The target was a bacterial zinc finger DksA/TraR C4-type domain-containing protein.

Target sequence: MDKKLTKTFIDSQKERLEKDLKKILQQIEDLKKDDPFSDPDHASDNAAVDTDVREQVGHDTIEAQIKDLNRKTNDIKAALGRIEKNKYGHCEKCGKVVPLARLKLIPEAQYCVACEAKLRQ

Starting nanobody sequence: EVQLVESGGGLVQAGGSLRLSCAASGFTVSKAFMYWYRQAPGKQRVVVASIITEYFLVYSNSVKGRFTISRDNAKNTVYLQMNSLKPEDTAVYYCAREEREDGEFYKHWGQGTQVTVSS

In silico complex, binder last:
């Protein structure tokens, strides 16, 4: 018994994915405002020797956070693409159905648990 | 070959309006993730508006309520209607198409069109 995901469930997942994407894009925008190197006054300082170590650490931390958030946006966009192609809920590696519990927890999941574990090796 | 050609930029007084056009060739805009970015002098290129799905449009907070992204599928063209323009909207505006290939997203960029808003 391999029950297909319902249209209602997929539609609810699409709405959830779009909401998450909007939130993450806002978080990225907020992080860019907080970056010490995005301040026009800081950009005019131009002397690397004068750069505050705290500001450099702050910039590097924000870059890492934005990189992680961008990866999440890419995962969400890929999931939305799978919905448009009627392939949502299938592992991108092996084609098997991703367990419903996993999709409920991680709507953007690309892989089943087995394939995810192999990619980590 | 994918091409994106922006037009409609220019000089406008604050409070004015402009409509930017992005004529696309080599792909169908209705099947792509489409974006408007802008790059102010000395700053990084940032997204201001996007069409992610047919009815899912995203705007940055700085342009919400003033800018409207749209598309005309028959002309294969994306628009950015810019109202209530402010001097801080001064930038080169770029149209971009995003595509996923081999698990990675790539952007194709137009040449850009200059928008200058005088006070």
């Amino acid at each position: 018994m391999d029950k297909k995901l319902t249209k209602t469930f997929i539609d609810s997942q699409k709405e959830r994915l779009e909401k998450d994407l909007k939130k993450i894009l806002q978080q990225i925008e907020d992080l860019k405002k907080d970056d010490p190197f995005s301040d026009p006054d800081h950009a005019s300082d131009n002397a690397a020797v004068d750069t505050d170590v705290r500001e450099q650490v702050g910039h590097d931390t924000i870059e890492a956070q934005i990189k992680d958030l961008n990866r999440k946006t890419n995962d969400i966009k890929a999931a939305l693409g799978r919905i448009e192609k009627n392939k949502y809920g299938h592992c991108e590696k092996c084609g098997k159905v991703v367990p419903l519990a996993r999709l409920k927890l991680i709507p953007e999941a690309q892989y089943c648990v087995a394939c995810e574990a192999k990619l980590r090796q | 070959e994918v091409q994106l050609v922006e037009s409609g930029g220019g000089l406008v007084q604050a409070g004015g309006s402009l409509r930017l056009s992005c004529a696309a060739s080599g792909f169908t805009v209705s099947k792509a993730f489409m974006y408007w970015y802008r790059q102010a002098p000395g700053k990084q290129r940032v997204v201001v508006a996007s069409i992610i799905t047919e009815y899912f449009l995203v705007y940055s907070n700085s342009v919400k309520g003033r800018f409207t992204i749209s598309r005309d599928n028959a002309k294969n063209t994306v628009y950015l209607q810019m109202n209530s323009l402010k001097p801080e909207d001064t930038a080169v505006y770029y149209c971009a198409r995003e595509e996923r290939e081999d698990g990675e997203f790539y952007k194709h960029w137009g040449q850009g069109t200059q928008v200058t808003v005088s006070s």

Every structure and every verdict on binding came from prediction, not measurement.

## Variant 1: R100S

We begin in the binder's CDR3, where R100S replaced an arginine that lay against target A78 and formed a salt bridge with E92, close to the like charge of R82. The variant underperformed the starting design in silico. It could not be placed reliably on the target, perhaps because serine was too small to cover that patch. The start remained the template, meaning the best design so far.

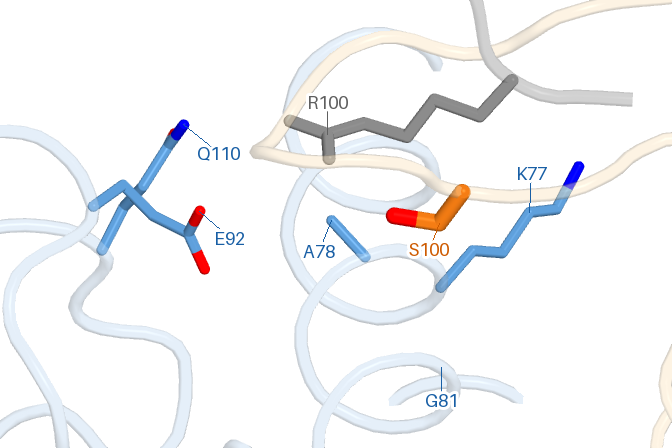
R100S is shown near target A78, E92 and Q110, with the old side chain gray, the new one orange and target residues blue. These views use one predicted model apiece and draw its polar contacts as dashes; a bond that most other predictions lack is treated as absent in the text.

## Variant 2: R100Q

R100Q exchanged the same arginine, beside target A78 and E92, for neutral glutamine. This mutation was predicted to be deleterious. Again no dependable binding mode emerged, so extra length over serine was apparently not enough on this template.

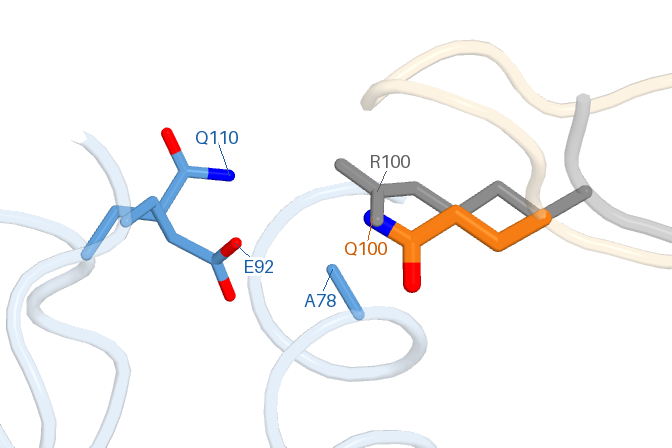
R100Q is shown with target A78, E92 and Q110.

## Variant 3: Y55N

Over in CDR2, Y55N removed a tyrosine that had no consistent contact with the target. The variant outperformed the template in silico by a wide margin and took its place. The asparagine only grazed target E18, but its binder neighbor E54 gained a salt bridge to target K14. The benefit may have been indirect, with the loss of a bulky ring letting the loop settle against the helix.

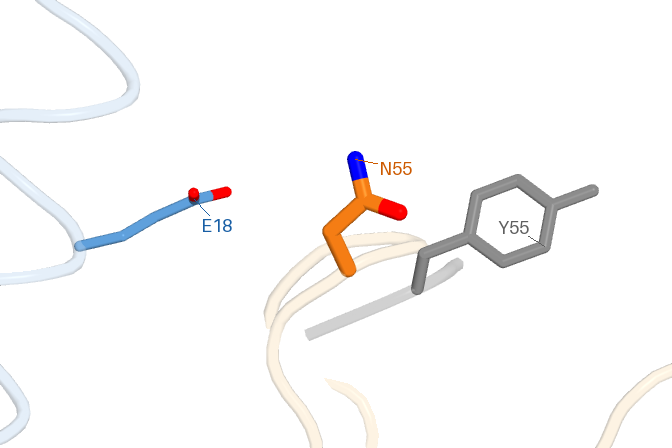
Y55N is shown beside target E18.

## Variant 4: I52D

With N55 carried forward, I52D put a charge in place of a CDR2 isoleucine that lightly contacted target L21, K77 and L80. The prediction was strongly deleterious. The nanobody adopted a different pose, in which the aspartate just brushed target R102 and L105. A carboxylate is costly to strip of water, and the leucines at the original site probably offered nothing in return.

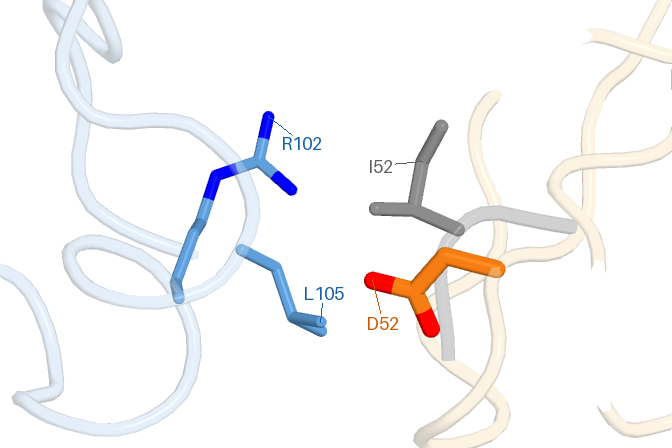
I52D is shown near target R102 and L105, with the old binder laid onto the new pose.

## Variant 5: T53N+R100V

T53N+R100V altered two loops. In CDR2, T53 had rested against target K14, E18 and L80 and hydrogen-bonded to E18, while R100 in CDR3 had reached target A78 and E92. The pair underperformed badly in silico, leaving no trustworthy pose. Losing the threonine's close fit was a plausible cause, but its share could not be separated from the arginine's.

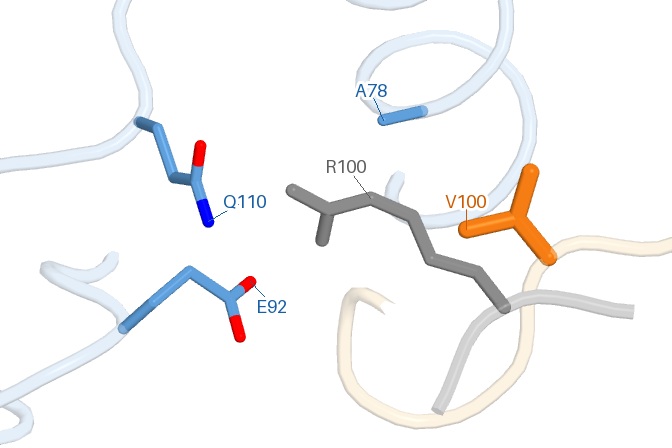
R100V is shown with target A78, E92 and Q110.

## Variant 6: F56M+E99F

Next came F56M+E99F. The CDR2 phenylalanine had spanned target E18, L21, K22 and L25, and the CDR3 glutamate had formed a salt bridge with target K85. Together the mutations were predicted to be beneficial, and both entered the template.

M56 kept target E18, L21 and K22 but not L25, and F99 found no steady partner. Binder framework residue N61 gained a backbone hydrogen bond to target E29. Flexible methionine may have let the binder sit better along the helix, although neither mutation was tested alone.

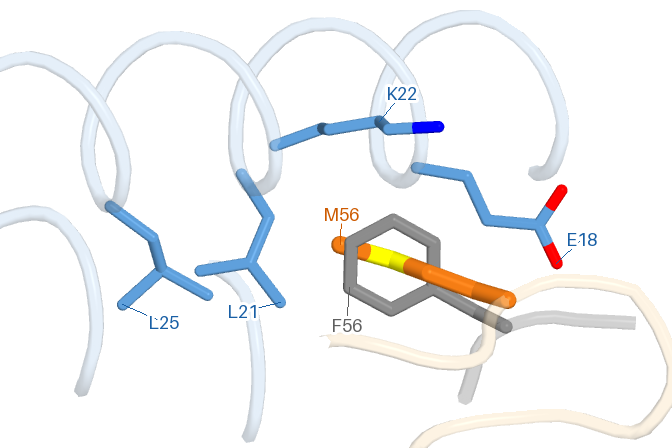
F56M is shown against target E18, L21, K22 and L25.

## Variant 7: E98D

What about removing a single methylene group? E98D shortened the CDR3 glutamate that paired with target K77. The variant underperformed the template in silico. Aspartate still made the salt bridge, so the contacts did not explain the loss, though shorter reach might have strained the geometry.

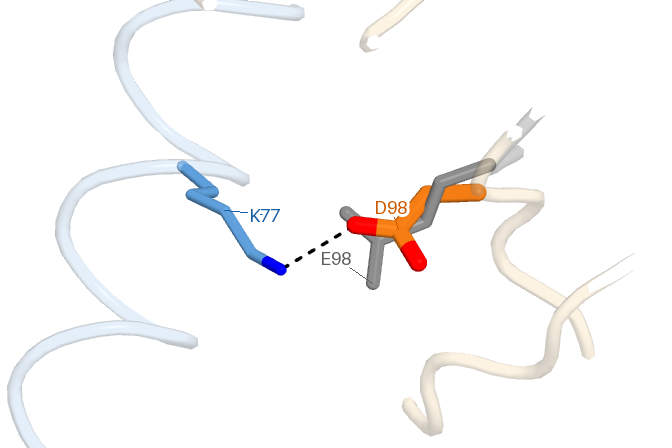
E98D is shown beside target K77.

## Variant 8: M56L+R100E

M56L+R100E replaced the methionine lying on target E18, L21 and K22, and reversed the charge of the arginine bridging to target E92. The combination was predicted to be neutral, and the template stayed. Leucine kept the methionine's contacts, while the glutamate made no lasting ones. This suggested that the salt bridge was dispensable here, perhaps because repulsion from target R82 had offset it, though leucine could also have masked a loss.

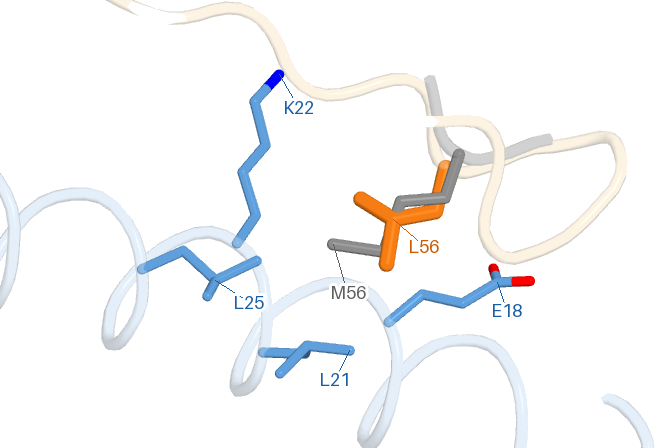
M56L is shown against target E18, L21, K22 and L25.

## Variant 9: F33D+R100M

In F33D+R100M, the CDR1 ring that leaned on target K77 became an acid, and the arginine beside target A78 and E92 became methionine. In silico, the variant fell far short of the template. Its placement was uncertain. Aspartate might seem a natural partner for lysine, but lysine also has a long hydrocarbon stem, which the ring may have covered. The second mutation left the blame unresolved.

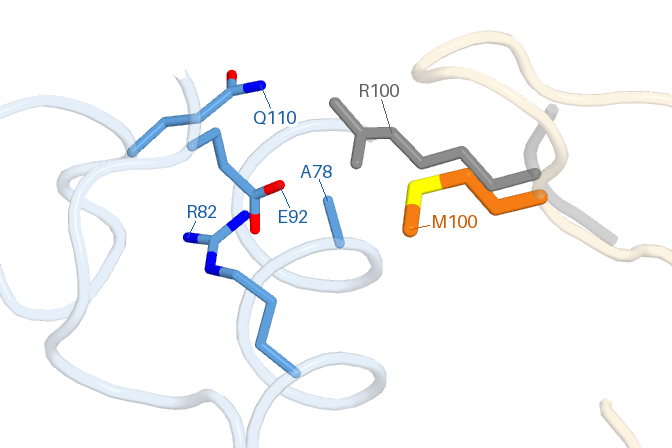
R100M is shown with target A78, R82, E92 and Q110.

## Variant 10: R100N+F105Y

Both mutations in R100N+F105Y fell in CDR3. The arginine had contacted target A78 and E92, and the phenylalanine had nestled against target N74, K77 and A78. The pair was predicted to be highly deleterious. The pose shifted, leaving Y105 with only target N74, and N100 skimming target K85. Possibly the added hydroxyl did not fit where the plain ring had sat, though the asparagine may have contributed.

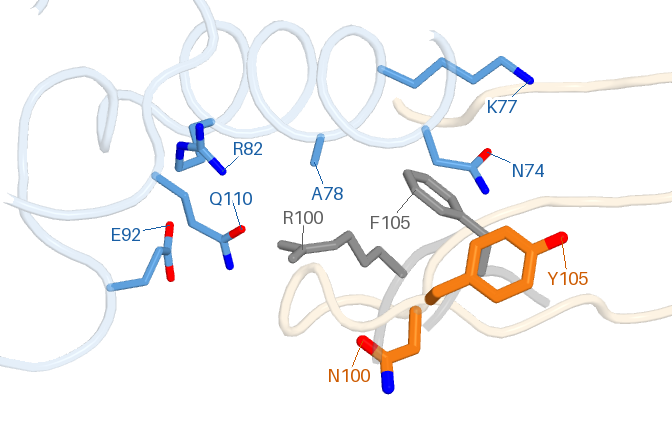
F105Y and R100N are shown with target N74, K77, A78, R82, E92 and Q110.

## Variant 11: F33D+V58S

F33D+V58S made two hydrophobic residues polar: F33 in CDR1, against target K77, and V58 in CDR2, against target L25. This variant greatly underperformed in silico, and no convincing complex was modelled. Both variants containing F33D had now fared poorly, which cast suspicion on that mutation without isolating it. Serine would also be a poor match for leucine.

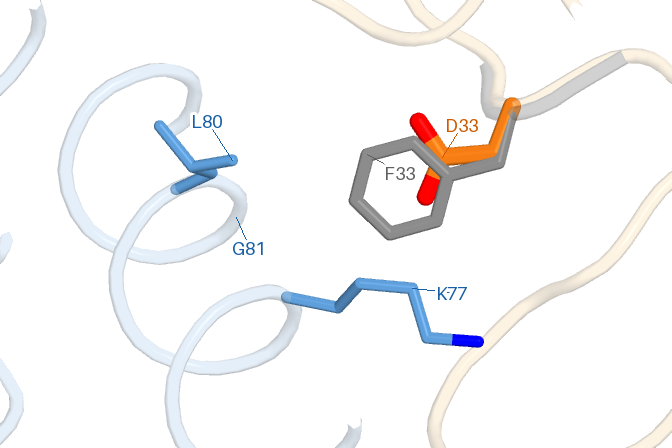
F33D is shown near target K77, L80 and G81, with the variant laid onto the earlier design's pose.

## Variant 12: Y35M

Y35M changed a CDR1 tyrosine that had hydrogen-bonded to target K77 in the starting design but made only glancing contact in the current template. The mutation was predicted to be deleterious. Methionine held no regular contact with the target. The tyrosine may have helped enclose that lysine or supported neighboring binder side chains.

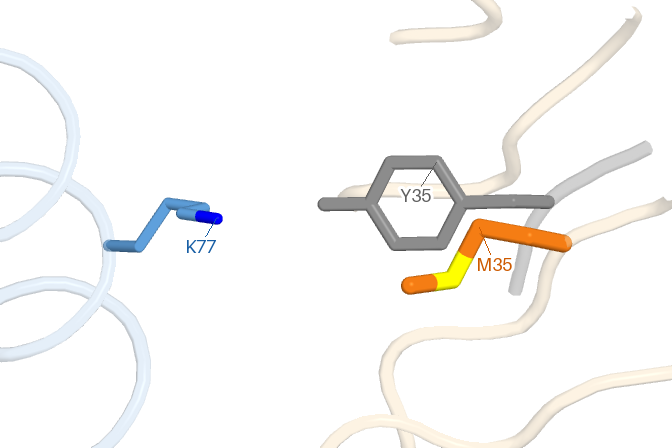
Y35M is shown beside target K77.

## Variant 13: I52V

Back in CDR2, I52V trimmed one carbon from the isoleucine resting on target L21. The variant underperformed in silico. Valine reached target L21 and L80 only faintly. Taken with the aspartate result, this suggested that the position needed enough bulk as well as hydrophobic character.

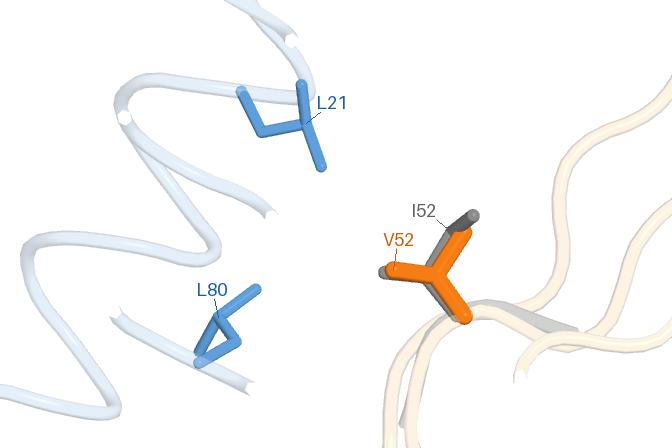
I52V is shown with target L21 and L80.

## Variant 14: N55Y+F105S

N55Y+F105S restored the tyrosine where asparagine had grazed target E18, and removed the CDR3 ring from target N74, K77 and A78. The predicted effect was severely deleterious, with no reliable pose. The reversal undid an earlier large gain, and serine probably left the ring's patch uncovered, so both may have hurt.

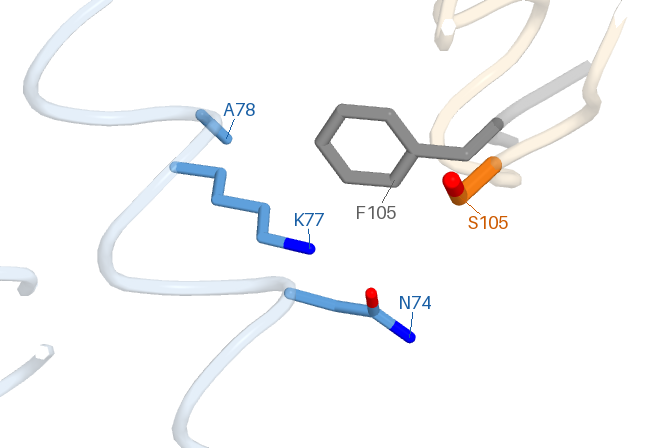
F105S is shown with target N74, K77 and A78.

## Variant 15: N55S+F105Y

At the same positions, N55S+F105Y kept a small polar residue near target E18 and an aromatic one in place of the ring on target N74, K77 and A78. It underperformed the template by a large margin in silico. The binding mode could not be established. Tyrosine at 105 was thus common to two large losses, consistent with an unwelcome hydroxyl, but it was never tried alone.

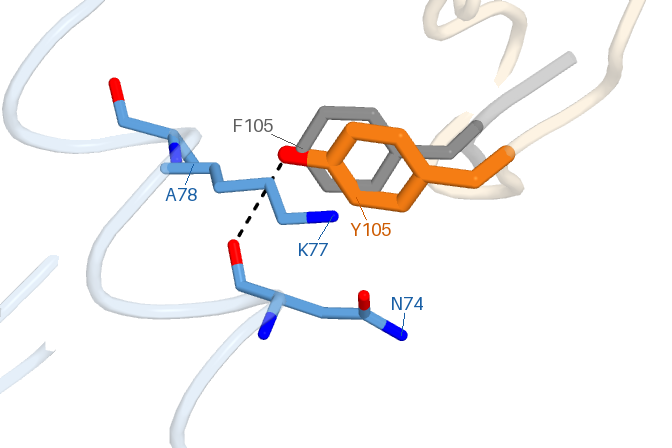
F105Y is shown with target N74, K77 and A78.

## Variant 16: R100Y

R100Y substituted an aromatic ring for the arginine that met target A78 and E92 near R82. The prediction was neutral, and the mutation was not kept. Tyrosine lay against target A78, R82 and E92, hydrogen-bonded to E92 and Q110, and made a backbone hydrogen bond to K85. These contacts may simply have compensated for the lost salt bridge. Notice that a richer set of contacts did not mean a better design.

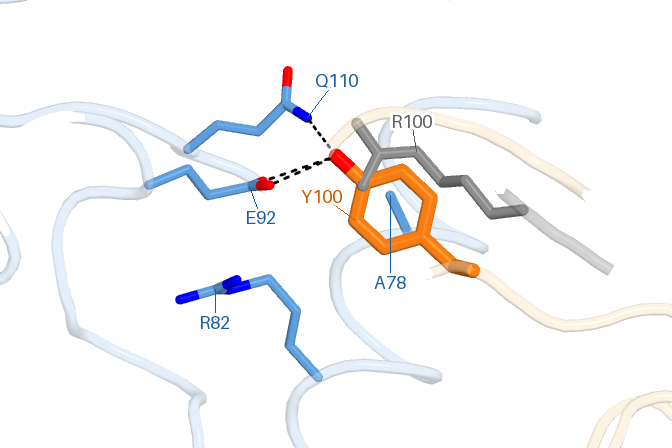
R100Y is shown with target A78, R82, E92 and Q110.

## Variant 17: V58A+F105V

V58A+F105V shrank two side chains while keeping them hydrophobic: the valine on target L25 and the phenylalanine on target N74, K77 and A78. The pair was predicted to be deleterious. Alanine scarcely reached target L25, and V105 had no stable contact. Binder R100 also moved from target E92 and R82 to lie against the like-charged K77. The smaller residues probably left gaps and allowed CDR3 to rearrange.

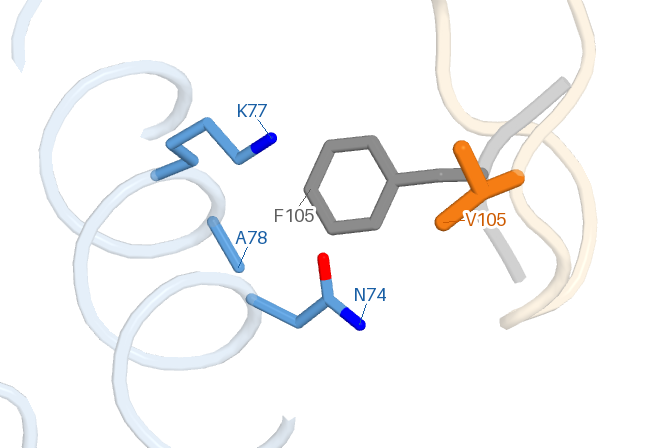
F105V is shown with target N74, K77 and A78.

## What the predictions favored

The best design overall was variant 6, carrying Y55N+F56M+E99F. It far outperformed the start in silico, and its interface was modelled with moderate confidence.

Final sequence: EVQLVESGGGLVQAGGSLRLSCAASGFTVSKAFMYWYRQAPGKQRVVVASIITENMLVYSNSVKGRFTISRDNAKNTVYLQMNSLKPEDTAVYYCAREFREDGEFYKHWGQGTQVTVSS

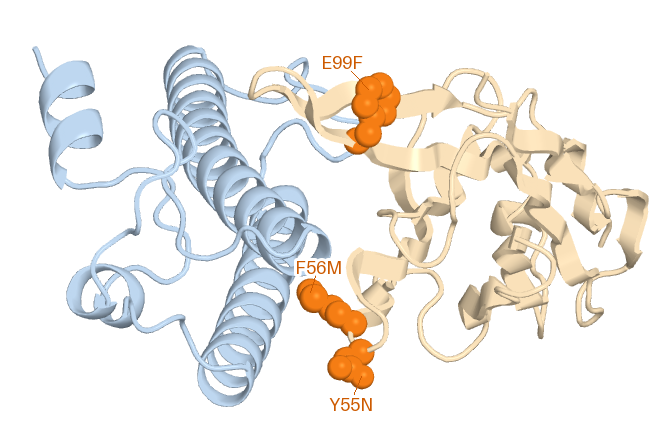
The final complex is shown with the target pale blue, the binder pale orange and the side chains that differ from the start as orange spheres.

So what did this target want? Along its helix from K14 to E29, the predictions favored hydrophobic CDR2 residues with polar ones at the edges. Isoleucine at binder position 52 suited target L21 better than valine or aspartate did. Methionine, or apparently leucine, served at 56, and V58 covered target L25. Binder T53 and E54 bonded to target E18 and K14, respectively, while framework N61 and K64 reached target E29 and Q26. At binder position 55, asparagine was much preferred to tyrosine despite making little contact.

Around target K77, the predictions favored aromatic rings at binder positions 33, 35 and 105, with glutamate rather than aspartate at 98. The evidence for F33 and F105, like that for T53 and V58, came only from paired mutations. Binder position 100 was more negotiable: tyrosine matched arginine, and glutamate was tolerated alongside M56L, although serine and glutamine lost ground on the starting design.

The changes to avoid, by these predictions, were a negative charge at binder position 52, a return to tyrosine at 55, smaller or more polar residues at 58, and replacement of the rings around target K77. Even conservative shortening, as in I52V and E98D, carried a predicted cost.